# A nanobody against a Vibrio OmpR/PhoB-type domain-containing protein

Target sequence: MNNVLQKARTTDSTIRIGELNYNPFSRELSNSEGSVSLEQRNLDILELLLENVGIPQTSEDIIERIWDSKFVSKNVISNRISSLRATLRDLDQTNDPNKTLITYPKKGYYLNPESVSILDIKKKRLRQEKRKRKI

Starting nanobody, numbered sequentially like the target: QVKLQESGGGLVQPGESLTLSCAVSVRSISSYILGWYRQAPGKQREMVASIPTNGEPLYLDSVKGRFTVSRDNTKNTVKLQMNSLKPEDTAIYYCNAYDTGGEYVENYWGQGTQVTVSS

Structure prediction before any mutation:
């Protein structure tokens, strides 16, 4: 089950995407400097990809899930993916958005599992404490 | 604690083959997305192959047709068969396990195994 979005909602957690955090309740992306809200269709696509981390979603899959009409071109999807990558680039200057949000030729788009996690807050604190003790 | 141990790297000539293997120290790998990543000096780590529990493997475009990833849920291993190796395949190869079955969602990494294809 690769539905990271559902797990985050059921555990009241944020989702790490590269160096960013996505809050599924406020529907905002954030970095150390602040938060931004995406246009609704871009958010809907992001959440669909978070429901299927590591599994490509075709343009047709995205259209069927998110739009009421089948008369939506694949160019609309590719433009929305480009917009999502631009947002990732603007907020996360460390990671290449093409390695986070991947186009798999002929099979569609997916989020790289390497980039997507829900971390244990206690485990973060223990790692930070161990790092301080080494100093 | 999930531990991953790669083996099978080495120095080879162009056109030769290697098989990488990764042992995953868990009770069962059946619920994990498993994969192989590589990192050449001065470059960012990149996904080479990914094999979900249910579904077709995914491959980096430049290795399609040459590399094959497989998993053995009985032995808790994942393998990467690398054929027709090229100098540009030279890198440290890392095994990765992506766990979504617990309360958290995490990646686990091996220490890596060097693959060198002489130019």
């Amino acid at each position: 089950m690769n539905n990271v979005l559902q797990k985050a909602r059921t555990t009241d957690s944020t989702i790490r995407i590269g160096e960013l955090n996505y809050n599924p309740f406020s529907r905002e992306l954030s970095n150390s400097e602040g938060s931004v809200s995406l246009e609704q269709r871009n958010l809907d696509i992001l959440e669909l990809l978070l429901e299927n981390v590591g599994i490509p979603q075709t343009s047709e899959d995205i259209i069927e899930r998110i739009w009421d009409s089948k008369f939506v071109s694949k160019n609309v999807i590719s433009n929305r993916i480009s917009s999502l990558r631009a947002t990732l680039r603007d907020l996360d200057q460390t990671n290449d958005p093409n390695k986070t949000l991947i186009t798999y030729p002929k099979k569609g788009y997916y989020l790289n599992p390497e980039s997507v996690s829900i971390l244990d807050i206690k485990k973060k604190r223990l790692r930070q404490e161990k790092r301080k003790r080494k100093i | 604690q999930v531990k991953l141990q790669e083996s099978g790297g080495g120095l080879v000539q162009p056109g030769e083959s290697l098989t990488l293997s990764c042992a995953v120290s868990v009770r069962s790998i059946s619920s994990y997305i498993l994969g192989w990543y590589r990192q050449a000096p001065g470059k960012q780590r990149e996904m080479v192959a990914s094999i979900p529990t249910n579904g077709e493997p995914l491959y980096l475009d430049s290795v399609k047709g040459r590399f094959t990833v497989s998993r053995d849920n009985t032995k808790n291993t994942v393998k990467l068969q690398m054929n027709s190796l090229k100098p540009e395949d030279t890198a440290i190869y890392y095994c990765n396990a992506y766990d979504t079955g617990g309360e958290y969602v995490e990646n686990y990494w091996g220490q890596g195994t060097q693959v060198t294809v002489s130019s």

Every structure and effect on binding described here comes from computation, not from experiment.

## Variant 1

The binder edits are tyrosine 98 to glutamate and threonine 100 to histidine, both in CDR3. Tyr98 rests against target Val53, Pro113 and Val116, hydrogen-bonding to the Val116 backbone, while Thr100 hydrogen-bonds to target Met1 and Lys7.

Predicted binding is greatly reduced, so the starting design remains the reference. No reliable pose emerges; a carboxylate probably suits the nonpolar patch poorly, though either edit could be responsible.

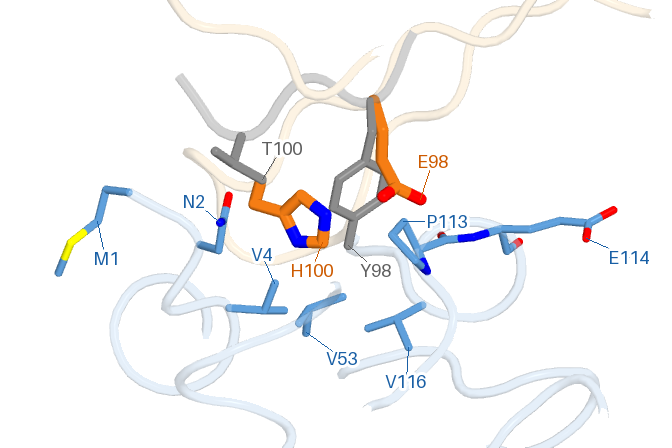
Glu98 and His100 overlaid on the reference pose near target Met1 and Pro113, with old side chains gray, new ones orange and target residues blue. Throughout, dashed lines are the polar contacts of just the one model drawn; a bond that most other predictions lack is treated as absent in the text.

## Variant 2

This variant changes tyrosine 98 to phenylalanine, threonine 100 to tyrosine and valine 105 to isoleucine. Val105 contacts target Val4, Lys7 and Ser117 and pairs its backbone with Ile118.

It ranks far worse and cannot be placed with confidence. A bulky ring at 100 may disturb threonine's hydrogen bonds, but that edit is not isolated.

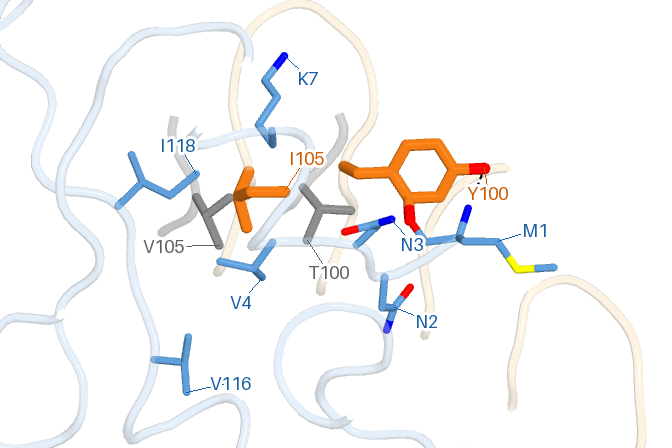
Binder Tyr100 and Ile105 near target Met1, Lys7 and Ile118.

## Variant 3

The edits are leucine 58 to arginine, threonine 100 to aspartate and glutamate 103 to aspartate. In CDR2, Leu58 lies against target Pro56, Tyr104 and Tyr110; Glu103 only grazes target Lys7 and Thr11.

The predicted effect is strongly negative. The pose is uncertain, but charge at 58 or 100 plausibly upsets contacts made by neutral residues.

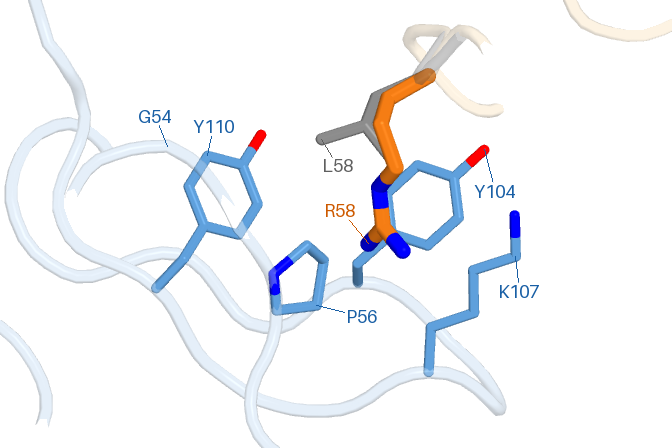
Binder Arg58 overlaid on the reference pose beside target Pro56, Tyr104 and Tyr110.

## Variant 4

Tyrosine 98 to aspartate, at the nonpolar patch, accompanies glutamate 103 to aspartate at the periphery.

The pair is expected to hurt badly and yields no dependable pose. Exchanging a ring for an acid is again a likely cause.

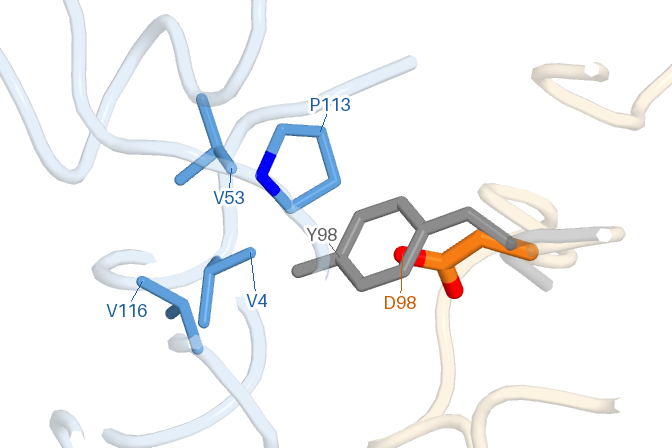
Binder Asp98 overlaid on the reference pose near target Val53, Pro113 and Val116.

## Variant 5

Valine 105 to isoleucine comes with glutamate 106 to glutamine. Val105 sits against target Ile118, which Glu106 merely brushes.

Predicted binding is essentially unchanged, and the reference stands. Ile105 keeps the backbone pairing and most of the packing, while Gln106 makes no lasting contact. Position 105 apparently tolerates a slightly larger branched residue.

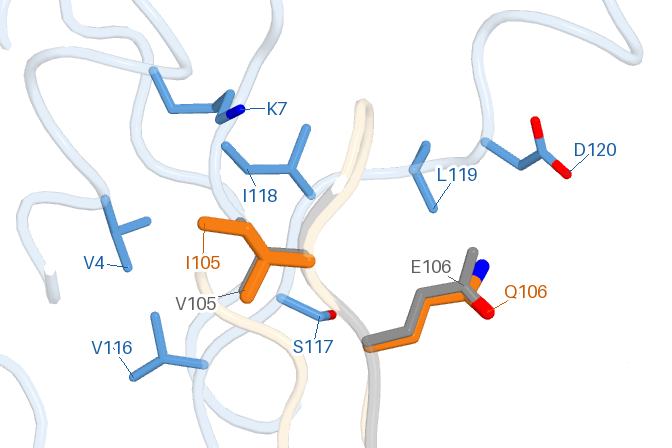
Binder Ile105 and Gln106 near target Val4, Lys7 and Ile118.

## Variant 6

Here the edits are isoleucine 33 to asparagine and valine 105 to tryptophan. Ile33, in CDR1, lightly touches target Asn2 and Val53.

The modelled interface deteriorates sharply, leaving no credible pose. Tryptophan may be too large to preserve the backbone pairing, and Asn33 may also contribute.

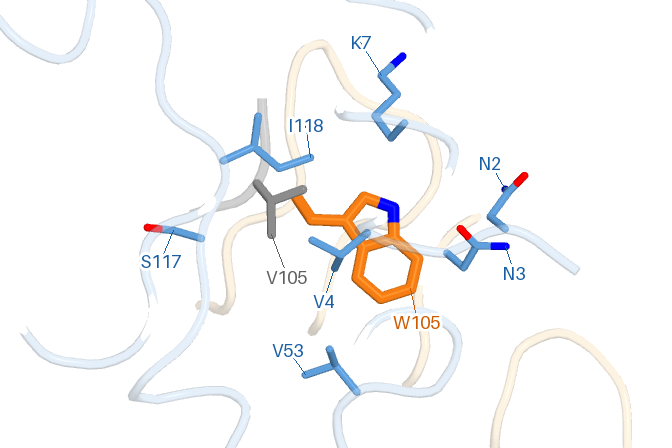
Binder Trp105 near target Val4, Lys7 and Ile118.

## Variant 7

Isoleucine 33 to arginine alters a marginal contact, and threonine 100 to isoleucine replaces the side chain bonded to the target's Met1 backbone.

The variant ranks far worse. Its placement is unresolved; either the missing hydroxyl or the added charge could matter.

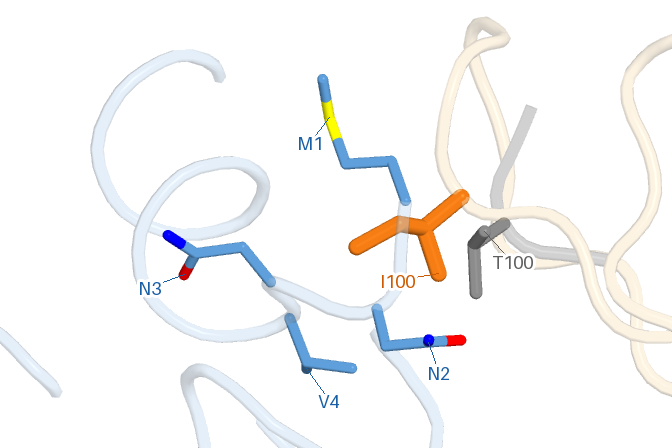
Binder Ile100 beside target Met1 through Val4.

## Variant 8

Glutamate 56 to aspartate is paired with tyrosine 98 to phenylalanine. Glu56 forms a salt bridge with target Lys107, and the Tyr98 hydroxyl bonds to target Val116.

Predicted binding is improved, and this becomes the reference. Asp56 keeps the bridge, Phe98 keeps the ring's packing, and binder Asn107 now bonds to the target's Val116 backbone. The hydroxyl therefore seems dispensable, although neither edit can be credited alone.

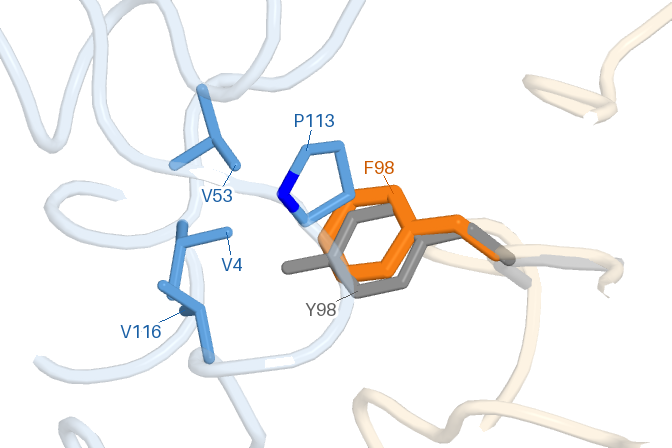
Binder Phe98 with target Val53, Pro113 and Val116.

## Variant 9

The binder receives isoleucine 33 to tyrosine and tyrosine 104 to arginine. Ile33 now lies against target Asn2 and Pro113; binder Tyr104 contacts target Leu119 and hydrogen-bonds to Asp120.

The predicted effect is strongly negative, with no trustworthy pose. Although arginine could in principle pair with target Asp120, it may substitute poorly for the ring's packing.

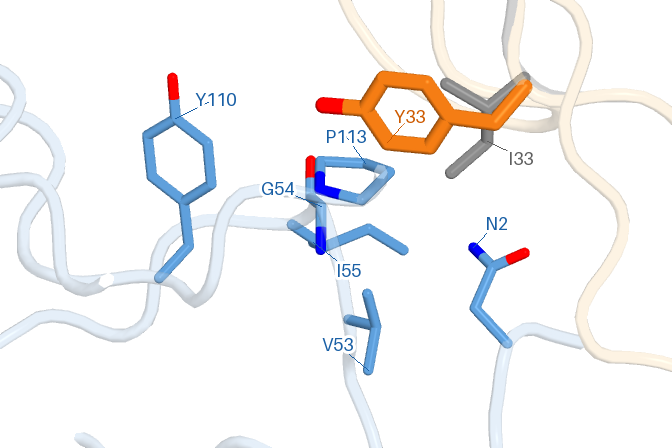
Binder Tyr33 overlaid on the reference pose near target Asn2, Gly54 and Pro113.

## Variant 10

The edits are tyrosine 59 to histidine, glutamate 103 to proline and tyrosine 104 to phenylalanine. The Tyr59 backbone bonds to target Tyr104, Glu103 skims target Lys7, and binder Tyr104 meets target Leu119 and Asp120.

This variant ranks better, and all three edits carry forward. His59 retains the backbone bond, Pro103 stays peripheral, and Phe104 keeps its packing without the hydrogen bond. The contacts do not explain the gain; proline may stiffen CDR3.

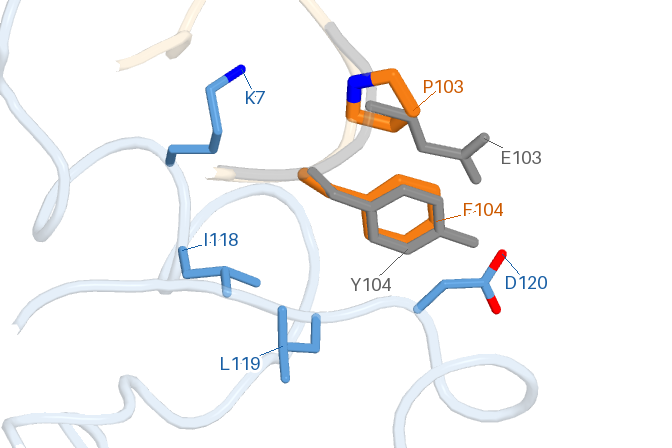
Binder Pro103 and Phe104 near target Lys7, Leu119 and Asp120.

## Variant 11

Tyrosine 32 to leucine joins isoleucine 33 to tyrosine. Tyr32 has no persistent partner, while Ile33 contacts target Asn2 and Pro113.

The modelled interface improves, giving a new reference. Tyr33 lies against target Gly54 and Pro113 and bonds to the Gly54 backbone, though Phe98 loses target Val116. Leu32 stays uninvolved, so the new hydrogen bond is a plausible but unproven cause. The result also points to Arg104 as the liability in variant 9.

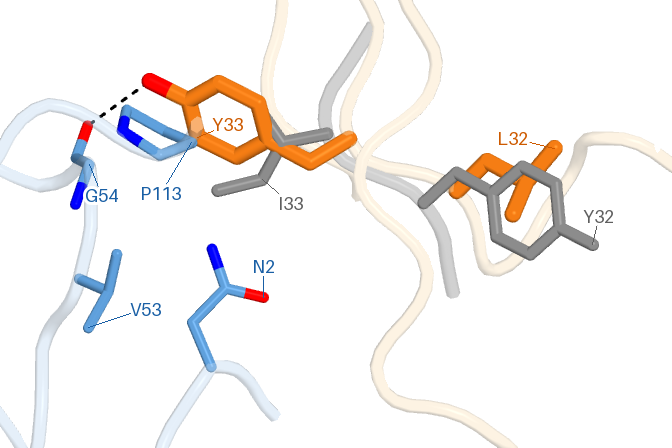
Binder Leu32 and Tyr33 with target Gly54 and Pro113.

## Variant 12

This variant changes proline 57 to serine and phenylalanine 98 to leucine. Pro57 scarcely reaches target Tyr104, and Phe98 rests on target Val53 and Pro113.

Predicted binding is greatly reduced, with no convincing pose. Hydrophobicity alone may not suffice at 98, or serine may loosen CDR2.

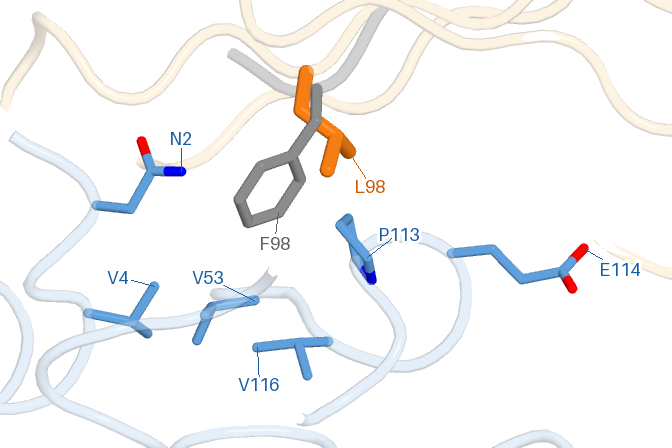
Binder Leu98 overlaid on the reference pose near target Val53 and Pro113.

## Variant 13

Tyrosine 33 to asparagine comes with proline 103 to lysine. Tyr33 engages target Gly54 and Pro113; Pro103 grazes target Lys7 and Thr11.

The pair is expected to hurt substantially. Asn33 contacts target Asn2 instead, Lys103 remains marginal, and binder Glu46 loses its salt bridge with target Lys99. Asparagine is probably too short to reach tyrosine's partners.

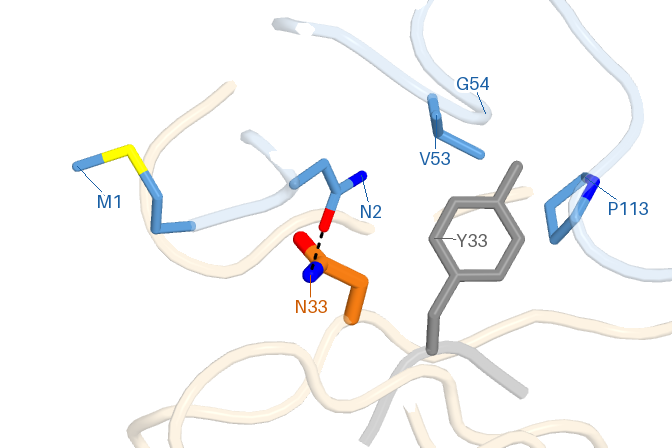
Binder Asn33 with target Asn2, Gly54 and Pro113.

## Variant 14

The edits are leucine 58 to valine and histidine 59 to glutamate. Leu58 touches target Pro56, Tyr104 and Tyr110, and the His59 backbone bonds to that same Tyr104.

The design ranks far worse. Glu59 preserves the bond, but Val58 loses target Tyr110. Valine seems too short, although the new charge may also count.

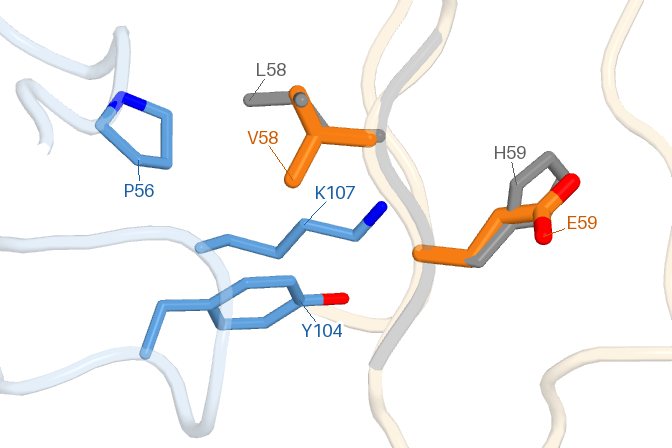
Binder Val58 and Glu59 near target Pro56 and Tyr104, with the reference overlaid on the new pose.

## Variant 15

Glycine 101 to glutamine accompanies asparagine 107 to lysine. Gly101 brushes target Lys7; Asn107 bonds to the target backbone at Pro113 and Val116 and leans on Glu114.

The modelled interface deteriorates greatly. Gln101 stays marginal and binder Lys107 adds a bond to the target's Glu114 backbone, yet Gln44 and Glu46 lose target Lys99, and Phe98 loses target Val53. The longer side chain may shift the binder, trading contacts elsewhere for a local gain.

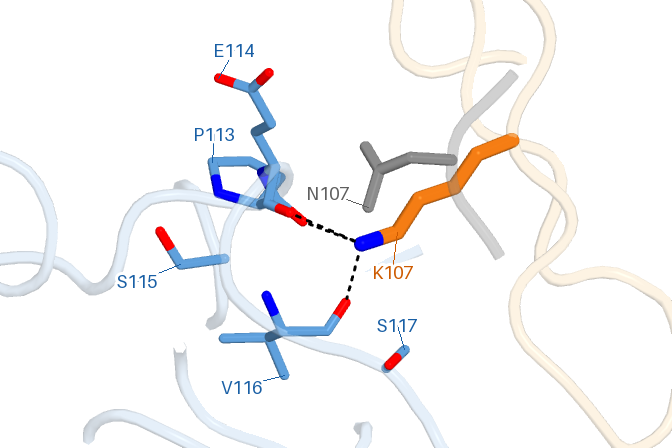
Binder Lys107 beside target Pro113, Glu114 and Val116.

## The resulting design and the target's preferences

Variant 11 is the best overall and ranks far better than the start. It carries Leu32, Tyr33, Asp56, His59, Phe98, Pro103 and Phe104.

Final sequence: QVKLQESGGGLVQPGESLTLSCAVSVRSISSLYLGWYRQAPGKQREMVASIPTNGDPLHLDSVKGRFTVSRDNTKNTVKLQMNSLKPEDTAIYYCNAFDTGGPFVENYWGQGTQVTVSS

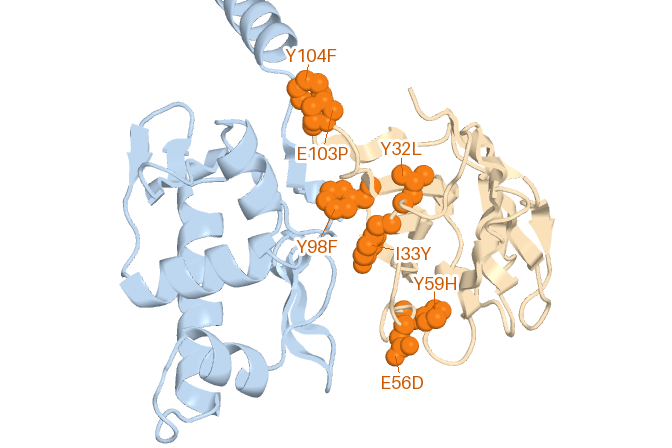
The final complex, with the target pale blue, the binder pale orange and side chains that differ from the start as orange spheres.

The predictions favor aromatic binder residues at three sites: tyrosine at 33 against target Gly54 and Pro113, phenylalanine at 98 against target Val53 and Pro113, and phenylalanine at 104 against target Leu119 and Asp120. They also favor leucine at 58, valine or isoleucine at 105, and the compact hydrogen-bonding residues Thr100 and Asn107. The binder's unedited framework contributes too: Tyr37, Met47 and Trp109 pack around target Pro113 and Glu114, while Arg45 and Glu46 form salt bridges with target Glu114 and Lys99, respectively.

The predictions disfavor charged or smaller residues at 58 and 98, asparagine or arginine at 33, arginine at 104, tryptophan at 105, lysine at 107 and the tested replacements of Thr100. Because every variant combines edits, these preferences at individual positions remain inferences.